# Antibody Fv variants against a Leuconostoc phage tail tube assembly chaperone

Target chaperone, possibly a single domain of it: MSVKIMSVKINVAKELGIKKAIEVEPTNKVVRNTWKFQKTQVKMSINQATRGDSEEAIEEMLDSMLATQDETISYVTDTLRLTSAQAKKIDDMTFNETVDLANKISAKILGIETVEATEEEVGLEA

Starting Fv: VH: QVQLVQSGAEVKKPGASVKVSCKAFGYNFTKGFIHWVRQAPGQGLEWVGWILVKRGVTNYAQKFQGRVTMTRDTSISTAYMELSRLRSDDTAVYYCARMASVLHGLDIWGQGTMVTVSS VL: DIQMTQSPSSVSASVGDRVTIACRASESVFIFVNWYQQRPGKAPQLLIYAASTLQSGVPSRFSGSGSGTDFTLTINSLQPEDFATYYCQQTYDMDPTFGGGTKLEIK

Folding the sequences together gives this model.
Amino acid sequence: MSVKIMSVKINVAKELGIKKAIEVEPTNKVVRNTWKFQKTQVKMSINQATRGDSEEAIEEMLDSMLATQDETISYVTDTLRLTSAQAKKIDDMTFNETVDLANKISAKILGIETVEATEEEVGLEA
Amino acid sequence: QVQLVQSGAEVKKPGASVKVSCKAFGYNFTKGFIHWVRQAPGQGLEWVGWILVKRGVTNYAQKFQGRVTMTRDTSISTAYMELSRLRSDDTAVYYCARMASVLHGLDIWGQGTMVTVSS
Amino acid sequence: DIQMTQSPSSVSASVGDRVTIACRASESVFIFVNWYQQRPGKAPQLLIYAASTLQSGVPSRFSGSGSGTDFTLTINSLQPEDFATYYCQQTYDMDPTFGGGTKLEIK
């Protein structure tokens, strides 16, 4: 364990109403979970695109979507170490909003920022 | 213009250590991963490990656990791989390579560093 | 570790031929397979990532396909510069692994 701990600050006031940025230590476990999350997002997208239209295939698709939702929520709650009360605020979010939050978290953990990372610098809430 | 430039060839005796450097040019070194991959003479590619440059977090292939250490110095855009307790079957060309994200491949490779371990 | 098995280990072909190289994963790696070309005495170069996405600057005669466990690299209309060794690699899990390589030789 390093004596010098470098945390990643993640702002979730827009999504979860938590005004103070959450500090996340990018441990091996956090990086591992982030790698897995990013792979899972691609897996779900491809599975949805190739799914058949039988009753069995539709049921499997629905079960897969519910499992992916649970995994995405778990990634957010575990990575941010949210309390039960904070995690309940995710219930007020759409799935797409939850995925967008998970993507923001994962990009910041890996340090692979996109254009979206500059929104705070521009000072816009668009 | 984007490139990775590695340190020169090394000859070592069994039991010694070697430290290979990998300097990045033409891109933001702190974005993404540096992988280390080796190739014994006449053999295929073997993954040794990676480092997430911005965070310094590492992951090593099981066979190298306890013998390899990967570090970086972001102030000079340089990654390092140190392999200790060398033995003759560590003789290989050692490559560094960039992975821009977990969704990409190894798109930029260094020229390789020959490490020869002989008594 | 996820094992990647390439076949054939070598192939002889002529300029203008179409060549297909196979790679099989020991468990599902979904689409997370990359293909590399290595010319003699040179570092590998990325050809394809995510099973089928052509790396920038790579000629369109190269293509990749597959998902799950079975993947292929196809080279249409071989050129003299294509005689090299080709490797697949999975990056699905955090411990990437390479296939054993396929040496493409001029007939």

The site centres on a helical stretch of the target that presents Val31, Arg32, Trp35, Gln38, Lys39, Val42, Lys43 and Ile46. Beside it lies a patch formed by target Met6, Val8, Pro26 and the segment from Lys108 to Glu113.

All structures and outcomes here are computed, not measured. Numbering is sequential along each chain rather than by an antibody scheme. Each step is compared with the working design, the best variant so far, beginning with the starting Fv.

## 1. Heavy-chain F33I

In the F33I variant, predicted recognition of the target is far poorer than in the working design. Heavy-chain Phe33 rests against target Trp35, whereas the isoleucine variant cannot be placed reliably. A branched aliphatic side chain may be a poor substitute for ring-to-ring packing. The swap is dropped.

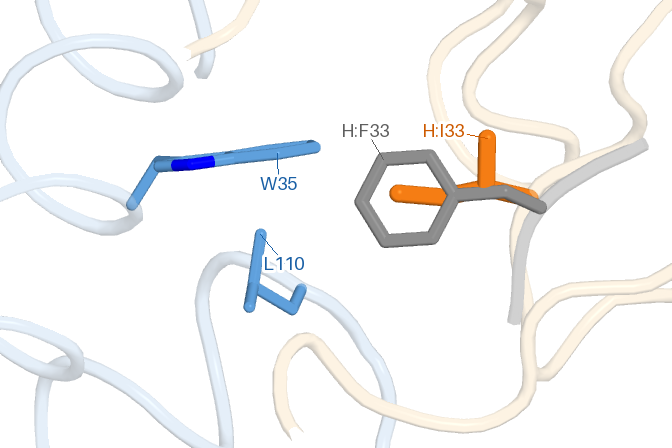
Heavy-chain F33I is overlaid on the earlier pose near target Trp35 and Leu110, with the old side chain gray, the new one orange and target residues blue. Throughout, dashed lines are the polar contacts of just the one model drawn; the text goes by what most predictions agree on, which may be fewer bonds.

## 2. Heavy-chain R55M

The R55M variant seems, in the model, to bind much less strongly. Heavy-chain Arg55 lies against target Val8 and Pro26 and hydrogen-bonds to the backbone of Lys108 and Ile109. Methionine yields no dependable pose; its inability to donate those hydrogen bonds is one plausible cause. Arginine stays.

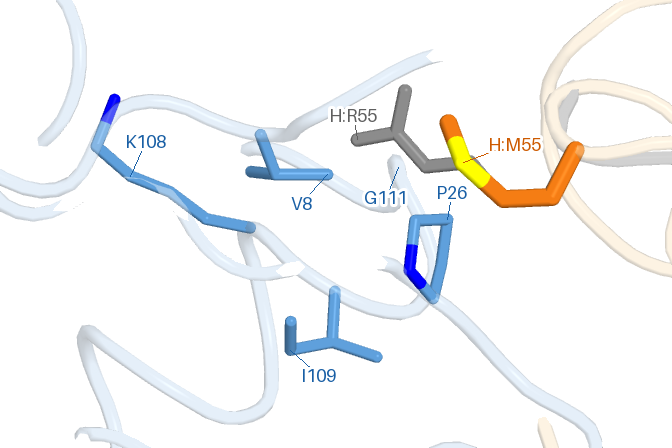
Heavy-chain R55M is overlaid on the earlier pose near target Val8, Pro26, Lys108 and Ile109.

## 3. Light-chain T91D

Under T91D, predicted affinity moves upward. Light-chain Asp91 keeps threonine's backbone hydrogen bond to target Lys39, adds another to Trp35 and forms a salt bridge with Lys39. Either addition could outweigh the heavy-chain packing lost at target Asn28 and Lys39. The swap enters the working design.

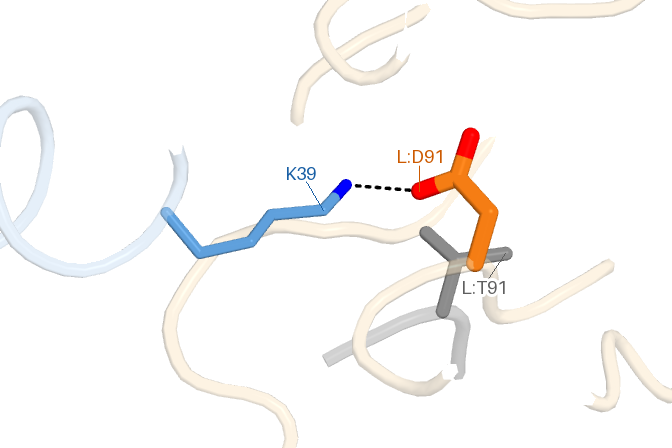
Light-chain T91D is shown beside target Lys39.

## 4. Heavy-chain R55W and V102P

Given R55W and V102P, the Fv is expected to bind better. Heavy-chain Trp55 retains arginine's hydrogen bonds and extends its packing to target Met6 and Ile109, as suits an indole that combines a donor with a broad nonpolar face. Heavy-chain Pro102 keeps valine's contacts with target Trp35, Gln38 and Lys39 and also reaches Leu110.

Nearby, heavy-chain Lys31, Gly32 and Phe33 gain contacts with target Ile112, Leu110 and Val31, respectively. Both swaps are carried forward, their separate contributions unresolved.

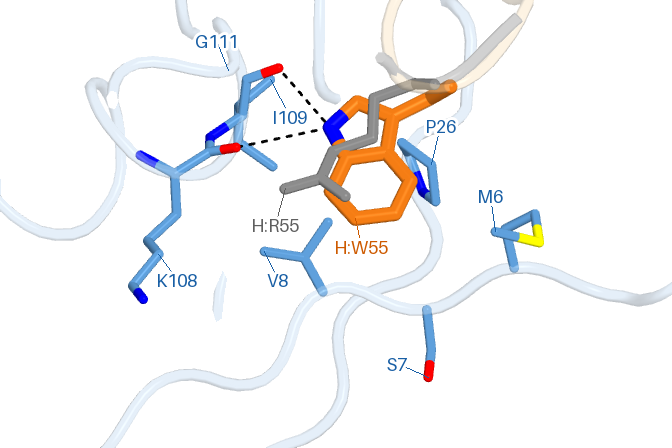
Heavy-chain R55W is shown among target Met6, Val8, Pro26, Lys108 and Ile109.

## 5. Heavy-chain P102W and light-chain P96L

With P102W and P96L, modelled recognition is poorer. Heavy-chain Trp102 adds packing against target Ile112 and a hydrogen bond to Gln38, while light-chain Leu96 touches target Trp35 as proline does. However, the pose shifts, and heavy-chain Gly32, Phe33 and Trp50 lose their respective contacts with target Leu110, Val31 and Trp35. Added bulk at either position may displace these neighbours. Neither swap is kept.

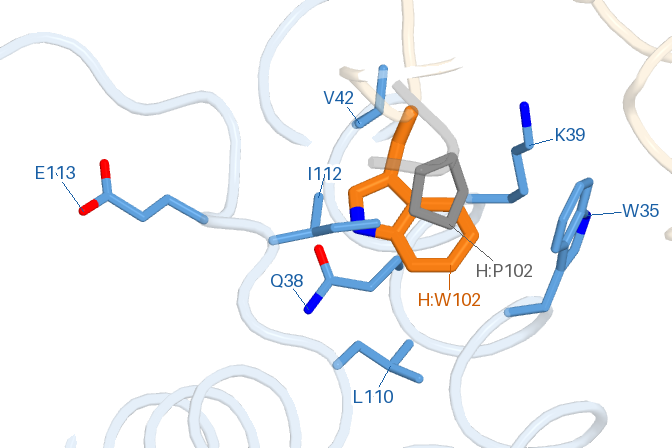
Heavy-chain P102W is shown with target Trp35, Gln38, Lys39, Leu110 and Ile112.

## 6. Heavy-chain P102V and light-chain F30Y

The variant with P102V and F30Y is predicted to bind less strongly. Heavy-chain Val102 lacks proline's contact with target Leu110, and the neighbouring contacts gained in step 4 disappear. Light-chain residue 30 meets target Lys43 with either ring. This suggests that proline helps seat the heavy-chain loops, though a cost from tyrosine cannot be excluded. Both swaps are dropped.

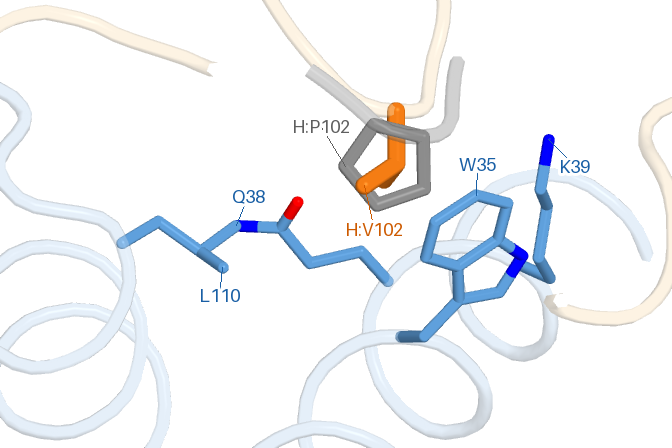
Heavy-chain P102V is shown with target Trp35, Gln38, Lys39 and Leu110.

## 7. Heavy-chain L103V and light-chain M94P

Under L103V and M94P, computed affinity rises. Heavy-chain Val103 holds target Gln38 and Val42 but gives up leucine's contact with Lys39. Light-chain Pro94 keeps methionine's packing against target Arg32 and Trp35 and adds Lys36.

Heavy-chain His35 now meets target Trp35, and heavy-chain Thr58 and Asn59 hydrogen-bond to target Asn28. In exchange, hydrogen bonds to target Lys108 and Leu110 and a contact with Ile112 are lost. The more compact pair may seat the Fv better along the helix. Both swaps join the working design.

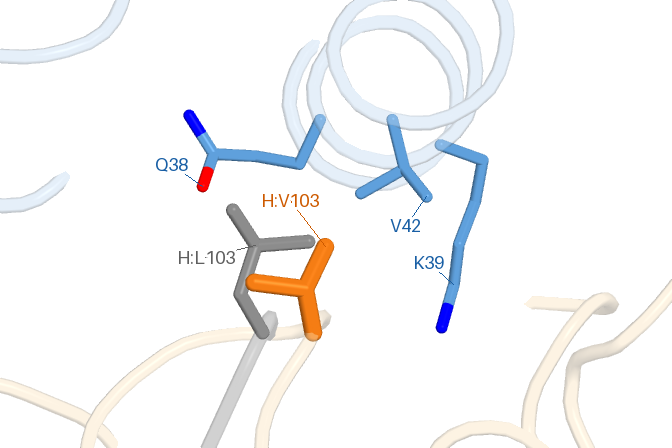
Heavy-chain L103V is shown beside target Gln38, Lys39 and Val42.

## 8. Heavy-chain W55R and light-chain F30T

If given W55R and F30T, the Fv is expected to bind worse. Heavy-chain Arg55 regains the hydrogen bond to target Lys108 but loses tryptophan's packing against Met6 and Val8. Light-chain Thr30 still touches target Lys43, although light-chain Tyr92 no longer hydrogen-bonds to it. Reduced nonpolar surface at either position could be responsible. The working design stands.

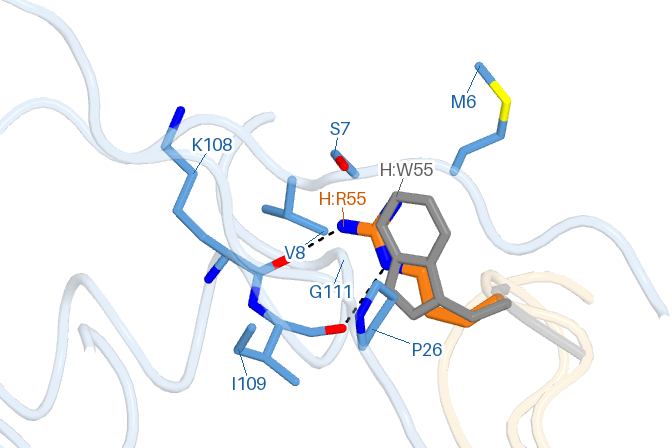
Heavy-chain W55R is shown among target Met6, Val8, Pro26, Lys108 and Ile109.

## 9. Heavy-chain W55V and light-chain P94M

In the variant with W55V and P94M, predicted recognition is poorer. Heavy-chain Val55 gains a backbone hydrogen bond with target Met6 but loses Val8 and the hydrogen bond to Ile109. Light-chain Met94 trades target Lys36 for Val31. The pose shifts, taking heavy-chain Phe33 off target Val31 and heavy-chain His35 off target Trp35. The missing donor or the more flexible loop may contribute, and neither swap is kept.

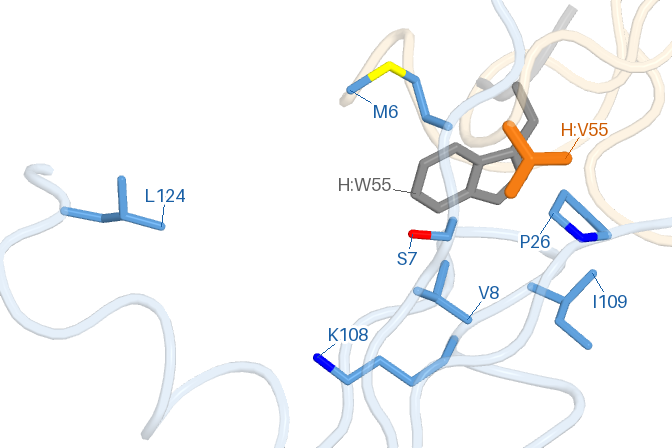
Heavy-chain W55V is shown with target Met6, Val8, Pro26 and Ile109.

## 10. Heavy-chain W55H and V103L

The variant with W55H and V103L seems, by prediction, to bind about as strongly as the working design. Heavy-chain His55 loses target Met6 and Val8 but retains Pro26 and the hydrogen bond to Ile109. Heavy-chain Leu103 meets the same residues as valine. A smaller ring with a donor may suffice at position 55, unless the swaps offset each other. Neither is carried forward.

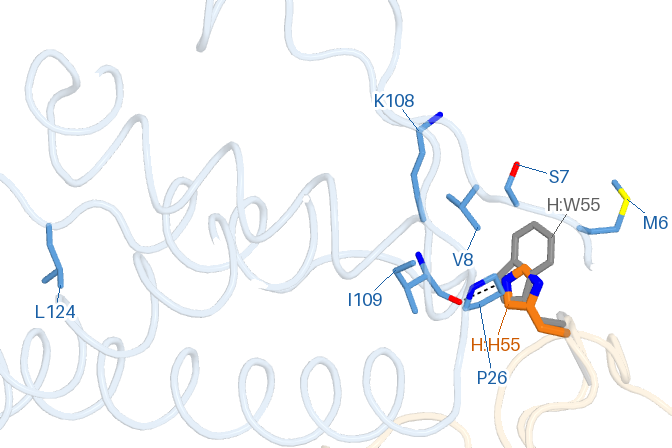
Heavy-chain W55H is shown with target Met6, Val8, Pro26 and Ile109.

## 11. Heavy-chain H35A

Under H35A, predicted affinity hardly moves. Alanine loses histidine's contact with target Trp35, while heavy-chain Val103 picks up target Lys39. The histidine appears dispensable, perhaps because other side chains already surround that tryptophan. The working design is unchanged.

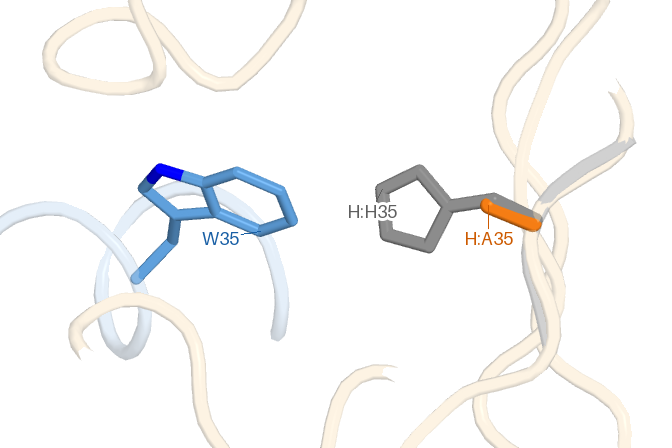
Heavy-chain H35A is shown beside target Trp35.

## 12. Heavy-chain K31G and light-chain D91I

Given K31G and D91I, the Fv is expected to bind much as before. Heavy-chain Gly31 gives up lysine's contact with target Glu113. Light-chain Ile91 loses the salt bridge but preserves the backbone hydrogen bonds to target Trp35 and Lys39. The gain in step 3 may therefore owe more to backbone placement than to charge, though the paired swap leaves this uncertain. Neither is adopted.

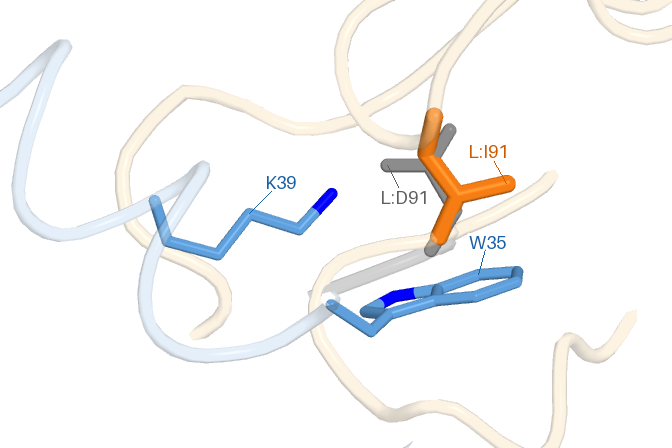
Light-chain D91I is shown with target Trp35 and Lys39.

## 13. Heavy-chain L52V and light-chain D91W

With L52V and D91W, modelled recognition is poorer. Heavy-chain Val52 still touches target Val31 but no longer reaches Leu110. Light-chain Trp91 keeps the backbone hydrogen bonds, loses the salt bridge and adds packing against target Trp35. Since step 12 tolerates losing that bridge, the shorter valine or the bulky indole is a likelier cause. Both swaps are dropped.

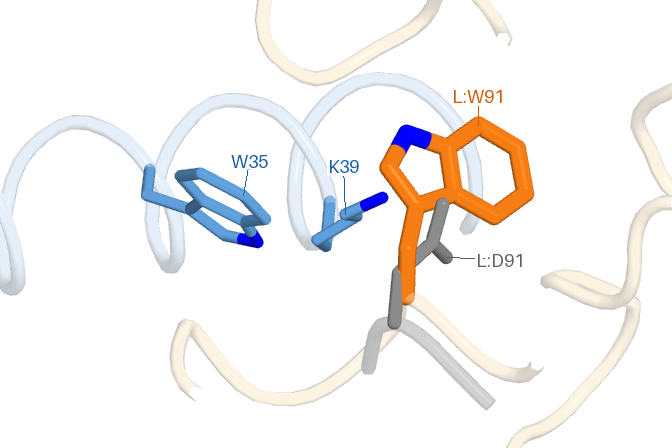
Light-chain D91W is shown with target Trp35 and Lys39.

## 14. Light-chain F32Y

The F32Y variant is predicted to bind less strongly. Light-chain Tyr32 keeps phenylalanine's packing against target Lys39 and Val42 and adds a hydrogen bond to the Lys39 backbone. However, light-chain Tyr92 loses its hydrogen bond to target Lys43, and heavy-chain His35 leaves target Trp35. Accommodating the hydroxyl may cost more than its bond returns. Phenylalanine stays.

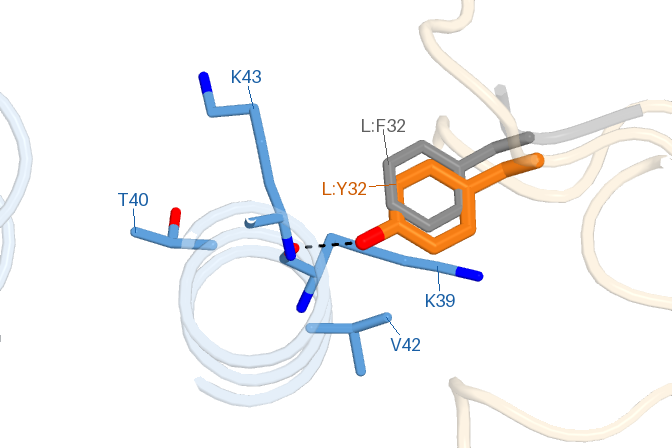
Light-chain F32Y is shown with target Lys39, Thr40, Val42 and Lys43.

## The resulting design

The best design of the series carries heavy-chain R55W, V102P and L103V with light-chain T91D and M94P. Its predicted binding is far better than that of the starting Fv, and its interface is modelled with confidence.

Final Fv: VH: QVQLVQSGAEVKKPGASVKVSCKAFGYNFTKGFIHWVRQAPGQGLEWVGWILVKWGVTNYAQKFQGRVTMTRDTSISTAYMELSRLRSDDTAVYYCARMASPVHGLDIWGQGTMVTVSS VL: DIQMTQSPSSVSASVGDRVTIACRASESVFIFVNWYQQRPGKAPQLLIYAASTLQSGVPSRFSGSGSGTDFTLTINSLQPEDFATYYCQQDYDPDPTFGGGTKLEIK

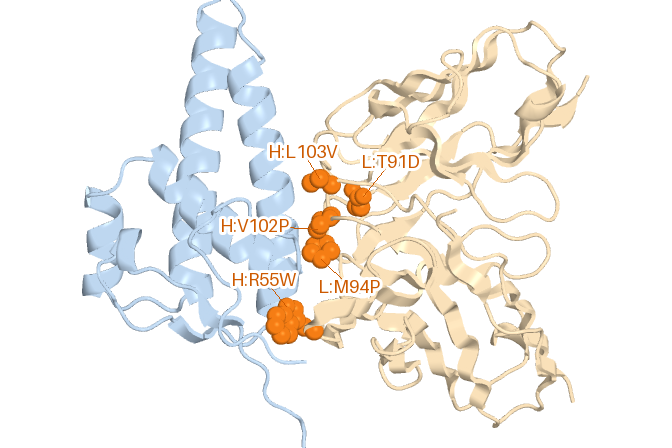
The whole complex shows the target in pale blue and the binder in pale orange, with side chains that differ from the start as orange spheres.

## What this target wants

The predictions favor enclosing target Trp35 with aromatic and nonpolar side chains: heavy-chain Phe33, Trp50, Met99 and Pro102, and light-chain Pro94 and Pro96. Support for the prolines comes only from paired swaps, as does support for heavy-chain Leu52, which spans target Val31 and Leu110.

At heavy-chain 55, they favor a ring that lies against target Pro26 and donates a hydrogen bond to the Ile109 backbone, as tryptophan or histidine can. Light-chain 91 accepts aspartate or isoleucine, with its backbone bonded to target Trp35 and Lys39, while light-chain 32 prefers phenylalanine against target Lys39 and Val42. Heavy-chain 31, 35 and 103 appear more tolerant.

The predictions argue against isoleucine at heavy-chain 33, methionine at heavy-chain 55 and tyrosine at light-chain 32, and less certainly against tryptophan at heavy-chain 102 or light-chain 91. An added contact can come with worse predicted binding, so each swap needs judging by what its neighbours lose as well.